Side-chain swaps in a minibinder against a bacterial mRNA interferase

The target is a bacterial mRNA interferase, and the binder is a 72-residue miniprotein with three helices.

Target sequence: MPNDKLTYRRGEIRWMRLDPTLGAEIQKTRSWLIVQDDVMNQYGLLTVVMPFRPGSRKAPYVVNVQASAQNGLDQDRFIDVGQIRSIDHSRVLERIGVLEAQYWPAVRSALDLVLGFEP

Starting binder: MKPLPPEIQADLDLWQAMIQAVSVWSFAKPQVDEMGDGEAELAEARRNFEEAKYRARNLGDLPDRLAAYLAQ

Modelled complex:
């Protein structure tokens, strides 16, 4: 039986619990963007996320995001696309906000670059 | 639980393998940068991701195909 309950959606920015024994021990809880399609979120075992880091970077493989009421970020941050992760559903915690539509073309371009899909 | 057709299940397995492989590769990069070793593991993780990506190269429409099947 598919998971009837989808508790988070693509485009949400969430706190996530990282397992110190399996990953980066210095970042136990950070803000992350959910990027996997919601059909796959519902029926897959894992979701796909990318972390926010403080500040800004001039590089094609990051996406600079201005803090806003909609996205709920506490300061301007960038999406570090190169640190994409697949994680278990249970690691997704409280919702911080939702990424604004204007950033998605840049997210797509950064993903294509980082993952090596046709430039 | 609604059983999936074998071809959709196989494609779902490829999708899951790809997202797992990219996670292993992405995780290995900072370990090499911080620890100064693990280059062979990083290279293997990269090769594994590239293979999984190739196997999943035609699955861009899988979410739509899965949703359509489940709506029947």
């Amino acid at each position: 039986m598919p998971n009837d309950k989808l508790t988070y959606r693509r485009g949400e920015i969430r706190w996530m619990r990282l397992d110190p024994t399996l990953g980066a021990e210095i970042q136990k809880t950070r803000s992350w963007l959910i990027v996997q399609d919601d059909v796959m979120n519902q029926y897959g075992l894992l979701t796909v996320v990318m972390p926010f880091r403080p500040g800004s970077r001039k590089a094609p493989y990051v996406v600079n995001v201005q803090a806003s009421a909609q996205n709920g970020l506490d300061q301007d941050r960038f999406i570090d696309v190169g640190q994409i992760r697949s994680i278990d559903h249970s690691r997704v915690l409280e919702r911080i906000g939702v990424l604004e539509a204007q950033y998605w073309p840049a997210v797509r371009s950064a993903l294509d670059l980082v993952l090596g899909f046709e430039p | 639980m609604k059983p999936l057709p074998p071809e959709i299940q196989a494609d779902l397995d490829l999708w899951q393998a790809m997202i797992q492989a990219v996670s292993v590769w992405s995780f290995a990069k900072p370990q090499v940068d911080e620890m100064g070793d693990g280059e062979a593991e990083l290279a293997e993780a990269r090769r594994n991701f590239e293979e999984a990506k190739y196997r999943a190269r035609n699955l861009g429409d899988l979410p739509d195909r899965l949703a359509a099947y489940l709506a029947q």

The site on the target includes a helical patch at Val39, Met40 and Tyr43, with acidic Asp37 nearby. It also takes in Leu46 and Val48, a loop and strand running from Gly82 to Ser86, and the stretch from Val114 to Phe117.

All structures and outcomes here are computed, and none comes from an experiment. Each trial alters the parent, meaning the best design so far, and its swaps carry forward only if they improve on it. Swapped residues always belong to the binder, and the residues they touch belong to the target.

The first trial puts methionine in place of Ser26 and glycine in place of Lys53. Both old residues hydrogen-bond to target backbone, the serine at Gly82 and Ile84, the lysine at Leu115 and Gly116. Predicted engagement is greatly reduced relative to the parent. No reliable complex emerges. Losing those bonds is a likely cause, though the two swaps cannot be separated.

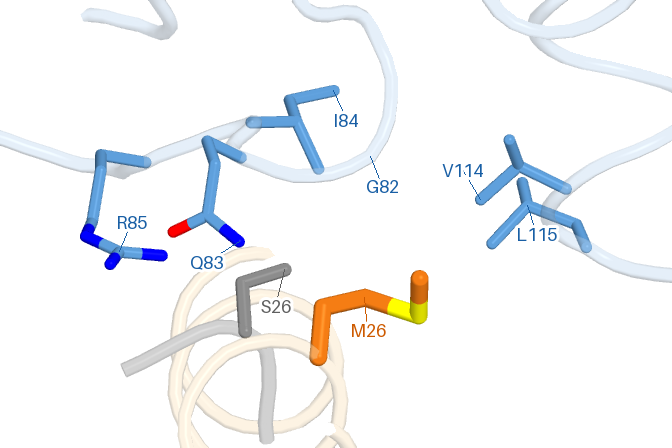
Methionine in place of Ser26, with the old side chain gray, the new one orange, and target residues including Gly82, Gln83 and Ile84 blue. The close-ups each come from a single predicted structure, whose polar contacts are dashed; the text follows the consensus of the predictions, so the two can differ.

Next comes leucine in place of Pro30, which rests against Gln83. When you make this swap, predicted affinity rises sharply, and the variant becomes the parent. Leucine only grazes Gln83 and Arg85, but the binder's Ser26 and Lys29 gain hydrogen bonds to Gln83 and Gly82, respectively, while some nearby packing is lost. Removing a proline probably lets the first helix settle better against this loop.

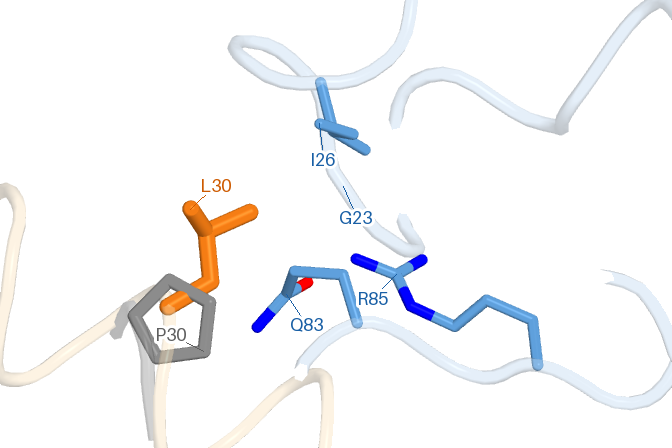
Leucine in place of Pro30, near target Gln83 and Arg85.

The third trial puts valine in place of Pro63, which touches Asp37 and Met40, and isoleucine in place of Leu70, which touches Tyr43. The pair leaves modelled binding about as it is. Those contacts persist and valine adds Val39, suggesting that similar nonpolar side chains can serve here.

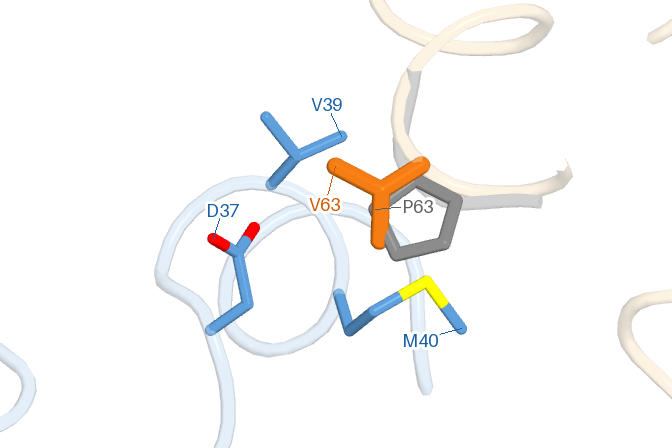
Valine in place of Pro63, with target Asp37, Val39 and Met40.

Now phenylalanine goes in place of Trp25, which skims Val114, and leucine in place of Phe27, which lies against Leu22. The predicted effect on binding is negative. Position 25 has no lasting contact, and Leu27 trades Leu22 for Arg85. These contacts do not settle which swap is responsible.

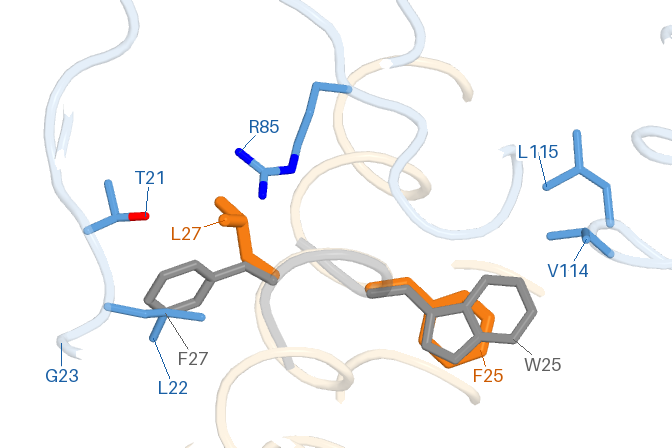
Leucine in place of Phe27 and phenylalanine in place of Trp25, with target Leu22, Arg85 and Val114.

The fifth trial puts asparagine in place of Ser23, which sits against Arg85 and Ser86 and hydrogen-bonds to the latter's backbone. Computed engagement is far below the parent's. Asparagine keeps the bond but loses the packing, and the binder's Ser26 loses its bond to Gln83. A larger side chain may hold the helix off the strand.

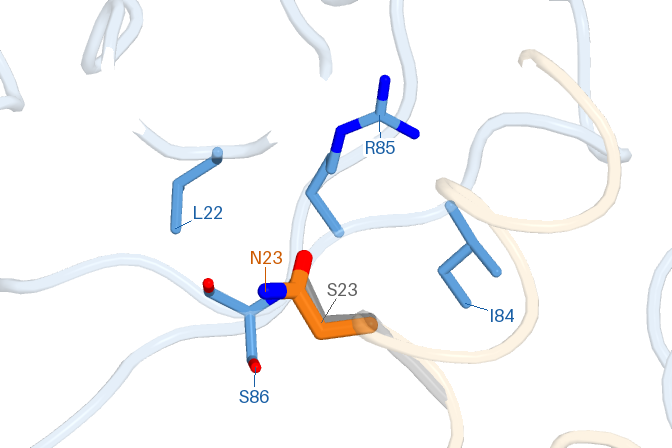
Asparagine in place of Ser23, beside target Ile84, Arg85 and Ser86.

Tryptophan next goes in place of Leu12, and histidine in place of Ile19. The leucine brushes Met40 and Tyr43, while the isoleucine nestles among Leu46, Val48 and Ser86. When you put both in, predicted affinity falls steeply. The binder cannot be placed with confidence, perhaps because one or both rings are too bulky.

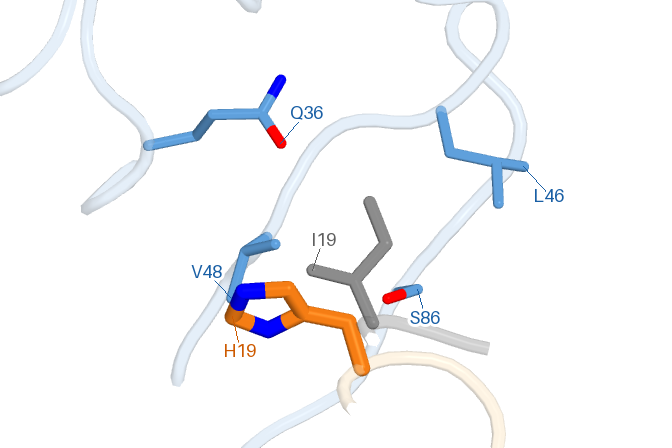
Histidine in place of Ile19, with target Leu46, Val48 and Ser86.

The seventh trial puts isoleucine in place of Phe27, which touches Leu22, and alanine in place of Pro63, which touches Asp37 and Met40. This leaves predicted binding roughly unchanged. Both keep their partners and isoleucine adds Arg85, so neither ring seems essential.

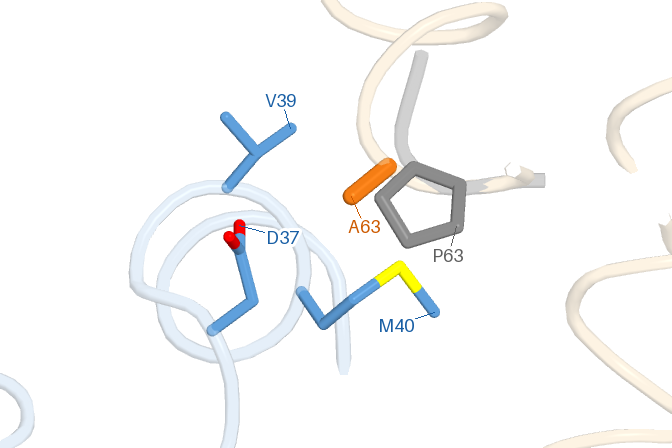
Alanine in place of Pro63, with target Asp37, Val39 and Met40.

Then comes arginine in place of Gln20, which lies on Leu46, with glutamate in place of Ser23, by Arg85 and Ser86. The computed effect on binding is strongly negative. No dependable structure results. Glutamate might seem a good partner for Arg85, but like asparagine it is probably too large here.

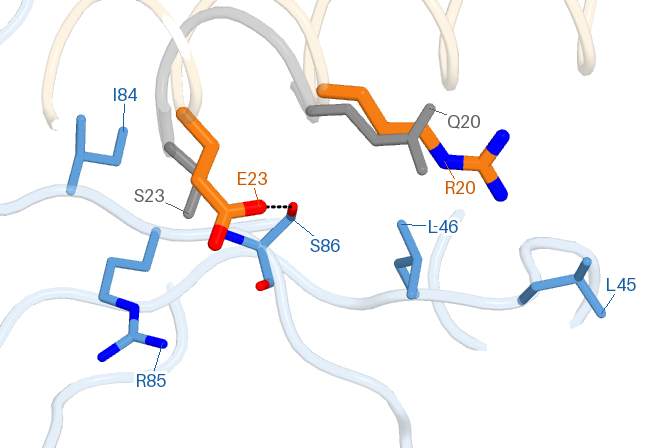
Glutamate in place of Ser23 and arginine in place of Gln20, with target Leu46, Arg85 and Ser86.

The ninth trial puts aspartate in place of both Lys53, which engages Leu115 through Phe117, and Ala67, which touches Val39. Predicted engagement is much reduced relative to the parent, with no trustworthy bound arrangement. Either swap could hurt: aspartate cannot donate lysine's hydrogen bonds, and at position 67 it may repel the target's Asp37.

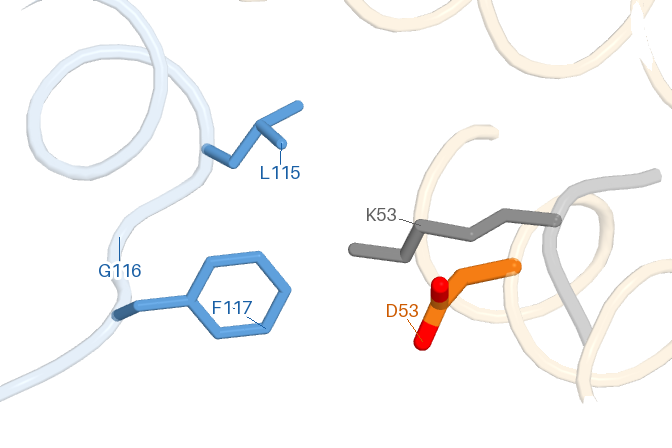
Aspartate in place of Lys53, with target Leu115, Gly116 and Phe117.

Valine now goes in place of Ile19, the neighbor of Leu46, Val48 and Ser86. When you trim the side chain this way, modelled affinity falls. Valine keeps Val48 and Ser86 but no longer reaches Leu46. That may matter in this particular parent, though the contacts alone do not establish it.

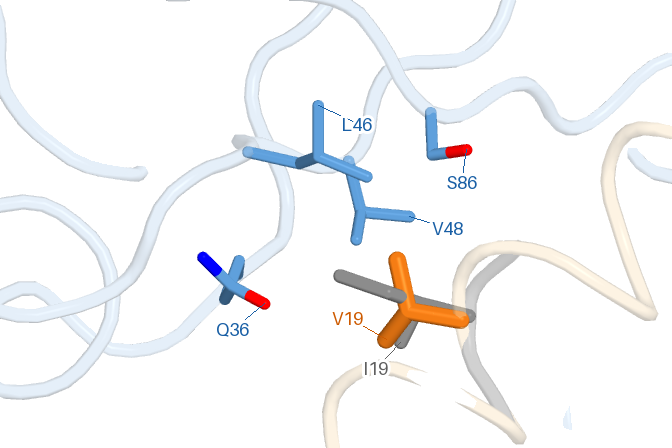
Valine in place of Ile19, with target Leu46, Val48 and Ser86.

The eleventh trial puts phenylalanine in place of Met18, which has no stable target contact. The swap leaves expected binding about where it is. The ring only brushes Leu115, and hydrogen bonds come and go elsewhere, so this position seems peripheral.

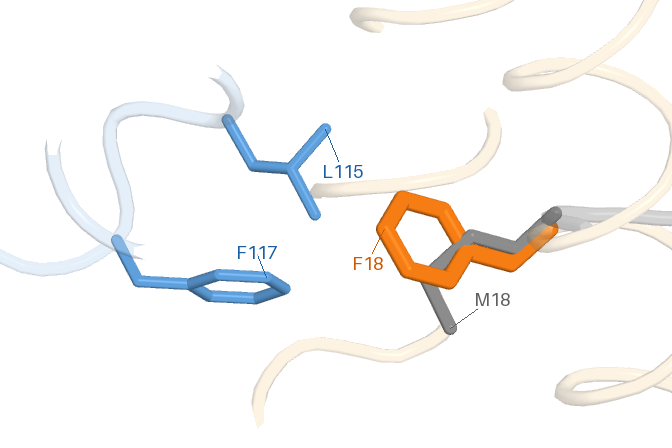
Phenylalanine in place of Met18, near target Leu115 and Phe117.

Next is leucine in place of Trp15, which hydrogen-bonds to Gln36 and covers Met40, with lysine in place of Ile19, against Leu46 and Val48. The predicted effect on binding is severely negative. No convincing complex forms. Leucine cannot supply tryptophan's hydrogen bond, and lysine brings charge to a nonpolar patch, so either may be to blame.

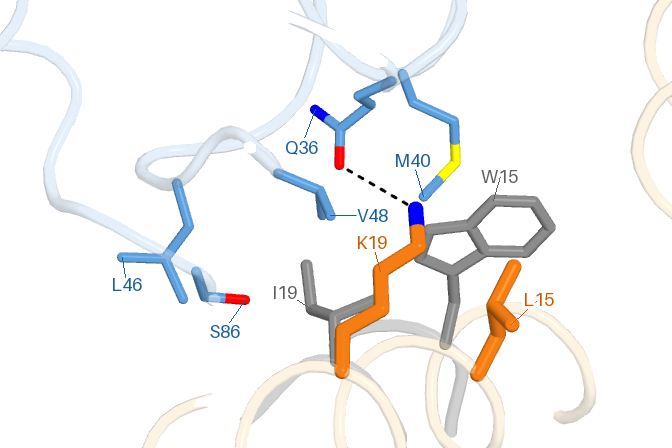
Lysine in place of Ile19 and leucine in place of Trp15, with target Gln36, Met40, Leu46 and Val48.

The thirteenth trial combines isoleucine in place of Phe27, on Leu22, with arginine in place of Ala67, on Val39. Predicted engagement is improved, and this design becomes the parent. Ile27 leans on Arg85, while Arg67 keeps Val39 and forms a salt bridge with Asp37. The salt bridge is a plausible reason, since the earlier pair containing Ile27 changes little, but neither swap is tested alone.

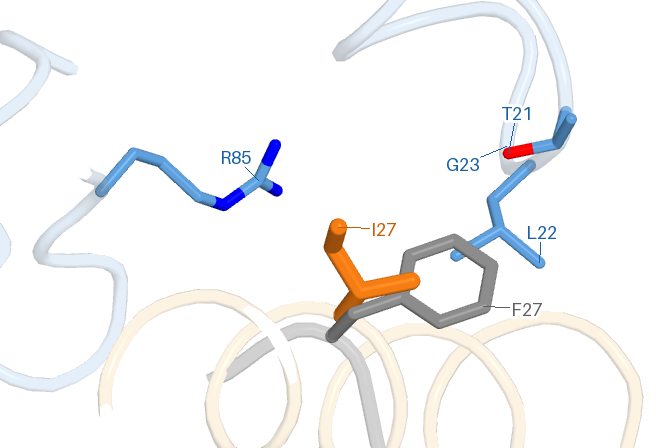
Isoleucine in place of Phe27, near target Leu22 and Arg85.

Threonine then goes in place of both Ser23, bonded to Ser86, and Lys53, bonded to Leu115 and Gly116. When you put these in, computed affinity drops sharply. Thr23 still hydrogen-bonds to Ser86 but stops packing against it, and Thr53 retains only Phe117. Short reach at 53, crowding at 23, or both could explain the loss.

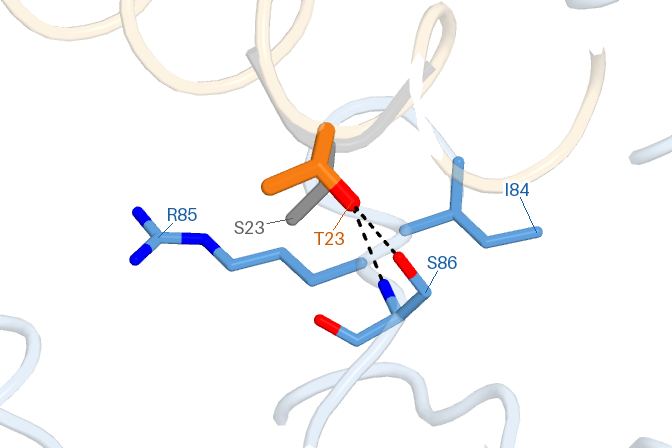
Threonine in place of Ser23, with target Ile84, Arg85 and Ser86.

The fifteenth trial puts threonine in place of Ile19, which still touches Leu46, Val48 and Ser86. This leaves predicted binding much the same. Threonine loses Leu46 but keeps Val48 and the backbone bond to Ser86. Its compact, branched shape may be enough, perhaps helped by new contacts from the binder's Gln16.

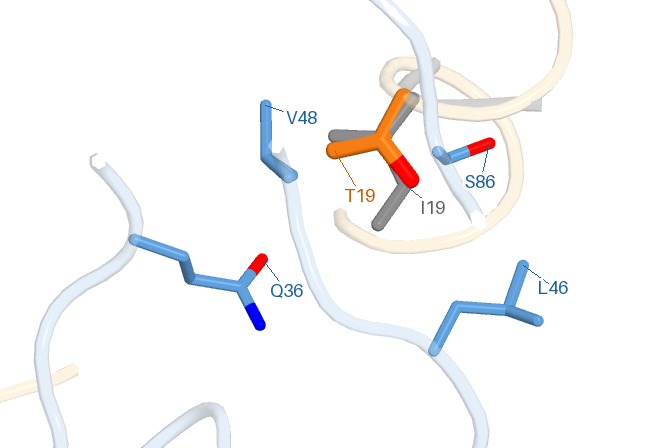
Threonine in place of Ile19, with target Leu46, Val48 and Ser86.

Now isoleucine goes in place of Leu30, which in this parent touches the target's Ile26, and aspartate in place of Pro63, on Asp37 and Met40. The modelled effect on binding is negative. Ile30 shifts to Gln83, while Asp63 loses Met40 and sits close to Asp37. Charge repulsion is a likely cost, although the binder's Ser26 also loses its bond to Gln83.

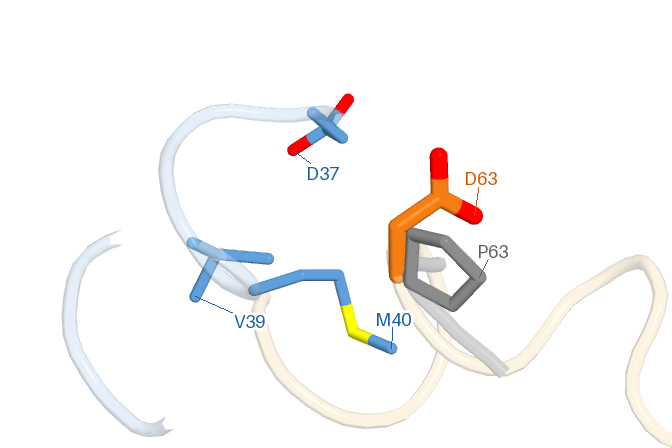
Aspartate in place of Pro63, with target Asp37, Val39 and Met40.

The seventeenth trial puts methionine in place of Trp25, in glancing contact with Val114. Predicted engagement is comparable to the parent's. Methionine finds no steady partner, which suggests that the Val114 contact contributes little.

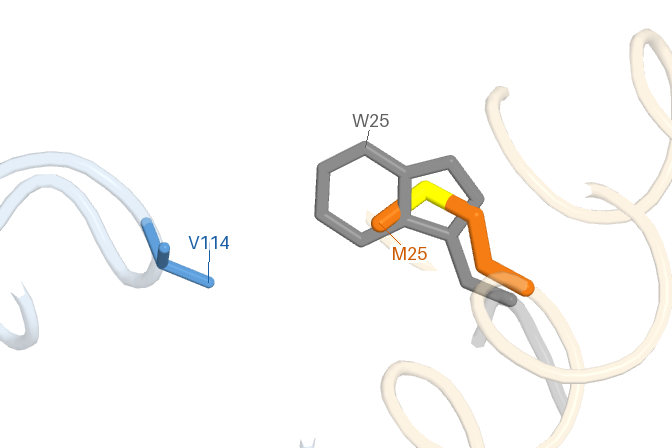
Methionine in place of Trp25, near target Val114.

Valine in place of Ile19 returns on the current parent, where isoleucine again meets Leu46, Val48 and Ser86. When you put it in here, predicted affinity holds. Leu46 is lost as before, so that contact cannot by itself explain the earlier fall. New contacts from the binder's Gln16 to Gly44 and the Leu46 backbone may compensate.

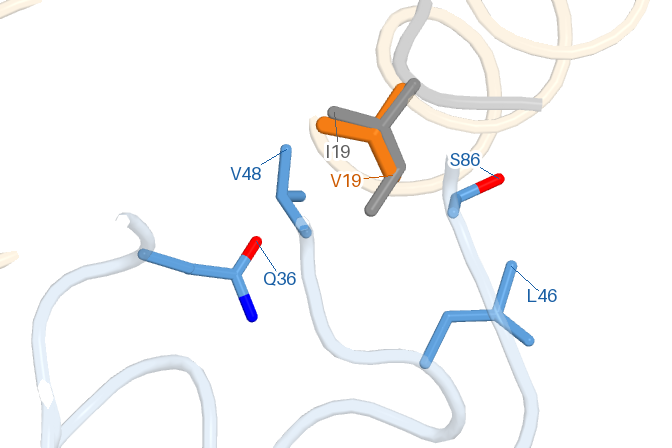
Valine in place of Ile19, with target Gln36, Leu46, Val48 and Ser86.

The nineteenth trial puts arginine in place of Gln20, on Leu46, and methionine in place of Leu66, on Val39 and Tyr43. Together they strengthen predicted binding, and both are kept. Each retains its partners, while the binder's Lys2 and Gln16 gain hydrogen bonds to Tyr43 and Leu45, respectively. The fit may be better overall, but neither swap can take sole credit. Tolerance of Arg20 here does point to Glu23 as the problem in their earlier pairing.

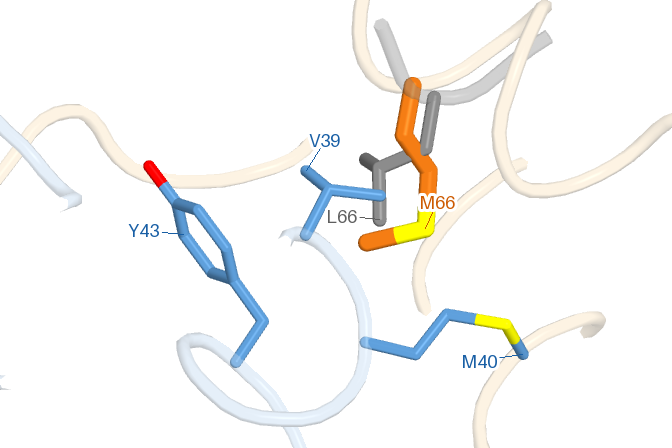
Methionine in place of Leu66, with target Val39, Met40 and Tyr43.

That design is the best overall and is predicted to bind far better than the start. It carries Arg20, Ile27, Leu30, Met66 and Arg67.

Final binder: MKPLPPEIQADLDLWQAMIRAVSVWSIAKLQVDEMGDGEAELAEARRNFEEAKYRARNLGDLPDRMRAYLAQ

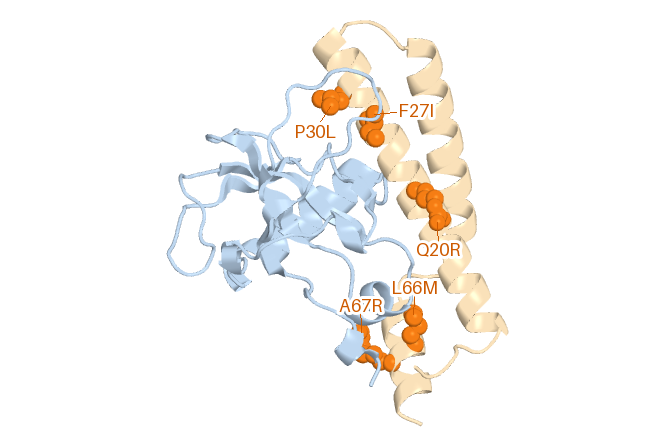
The final complex, with the target pale blue, the binder pale orange, and side chains that differ from the start as orange spheres.

The predictions favor a binder whose first helix lies close along the target's Gly82 to Ser86, with small hydrogen-bonding serines at binder positions 23 and 26 and leucine over proline at 30. They favor a compact, branched side chain at 19 against Val48, most dependably isoleucine, and a nonpolar one at 27. The binder's Trp15 and Lys53 appear worth keeping as hydrogen-bond donors, though they, like Ser26, are only changed in pairs. On the third helix, the favored pattern is nonpolar side chains at 63, 66 and 70 over the target's Val39, Met40 and Tyr43, with arginine at 67 facing Asp37. The predictions argue against enlarging position 23, putting a ring or a charge at 19, shortening 53, or bringing acidic side chains near the target's Asp37.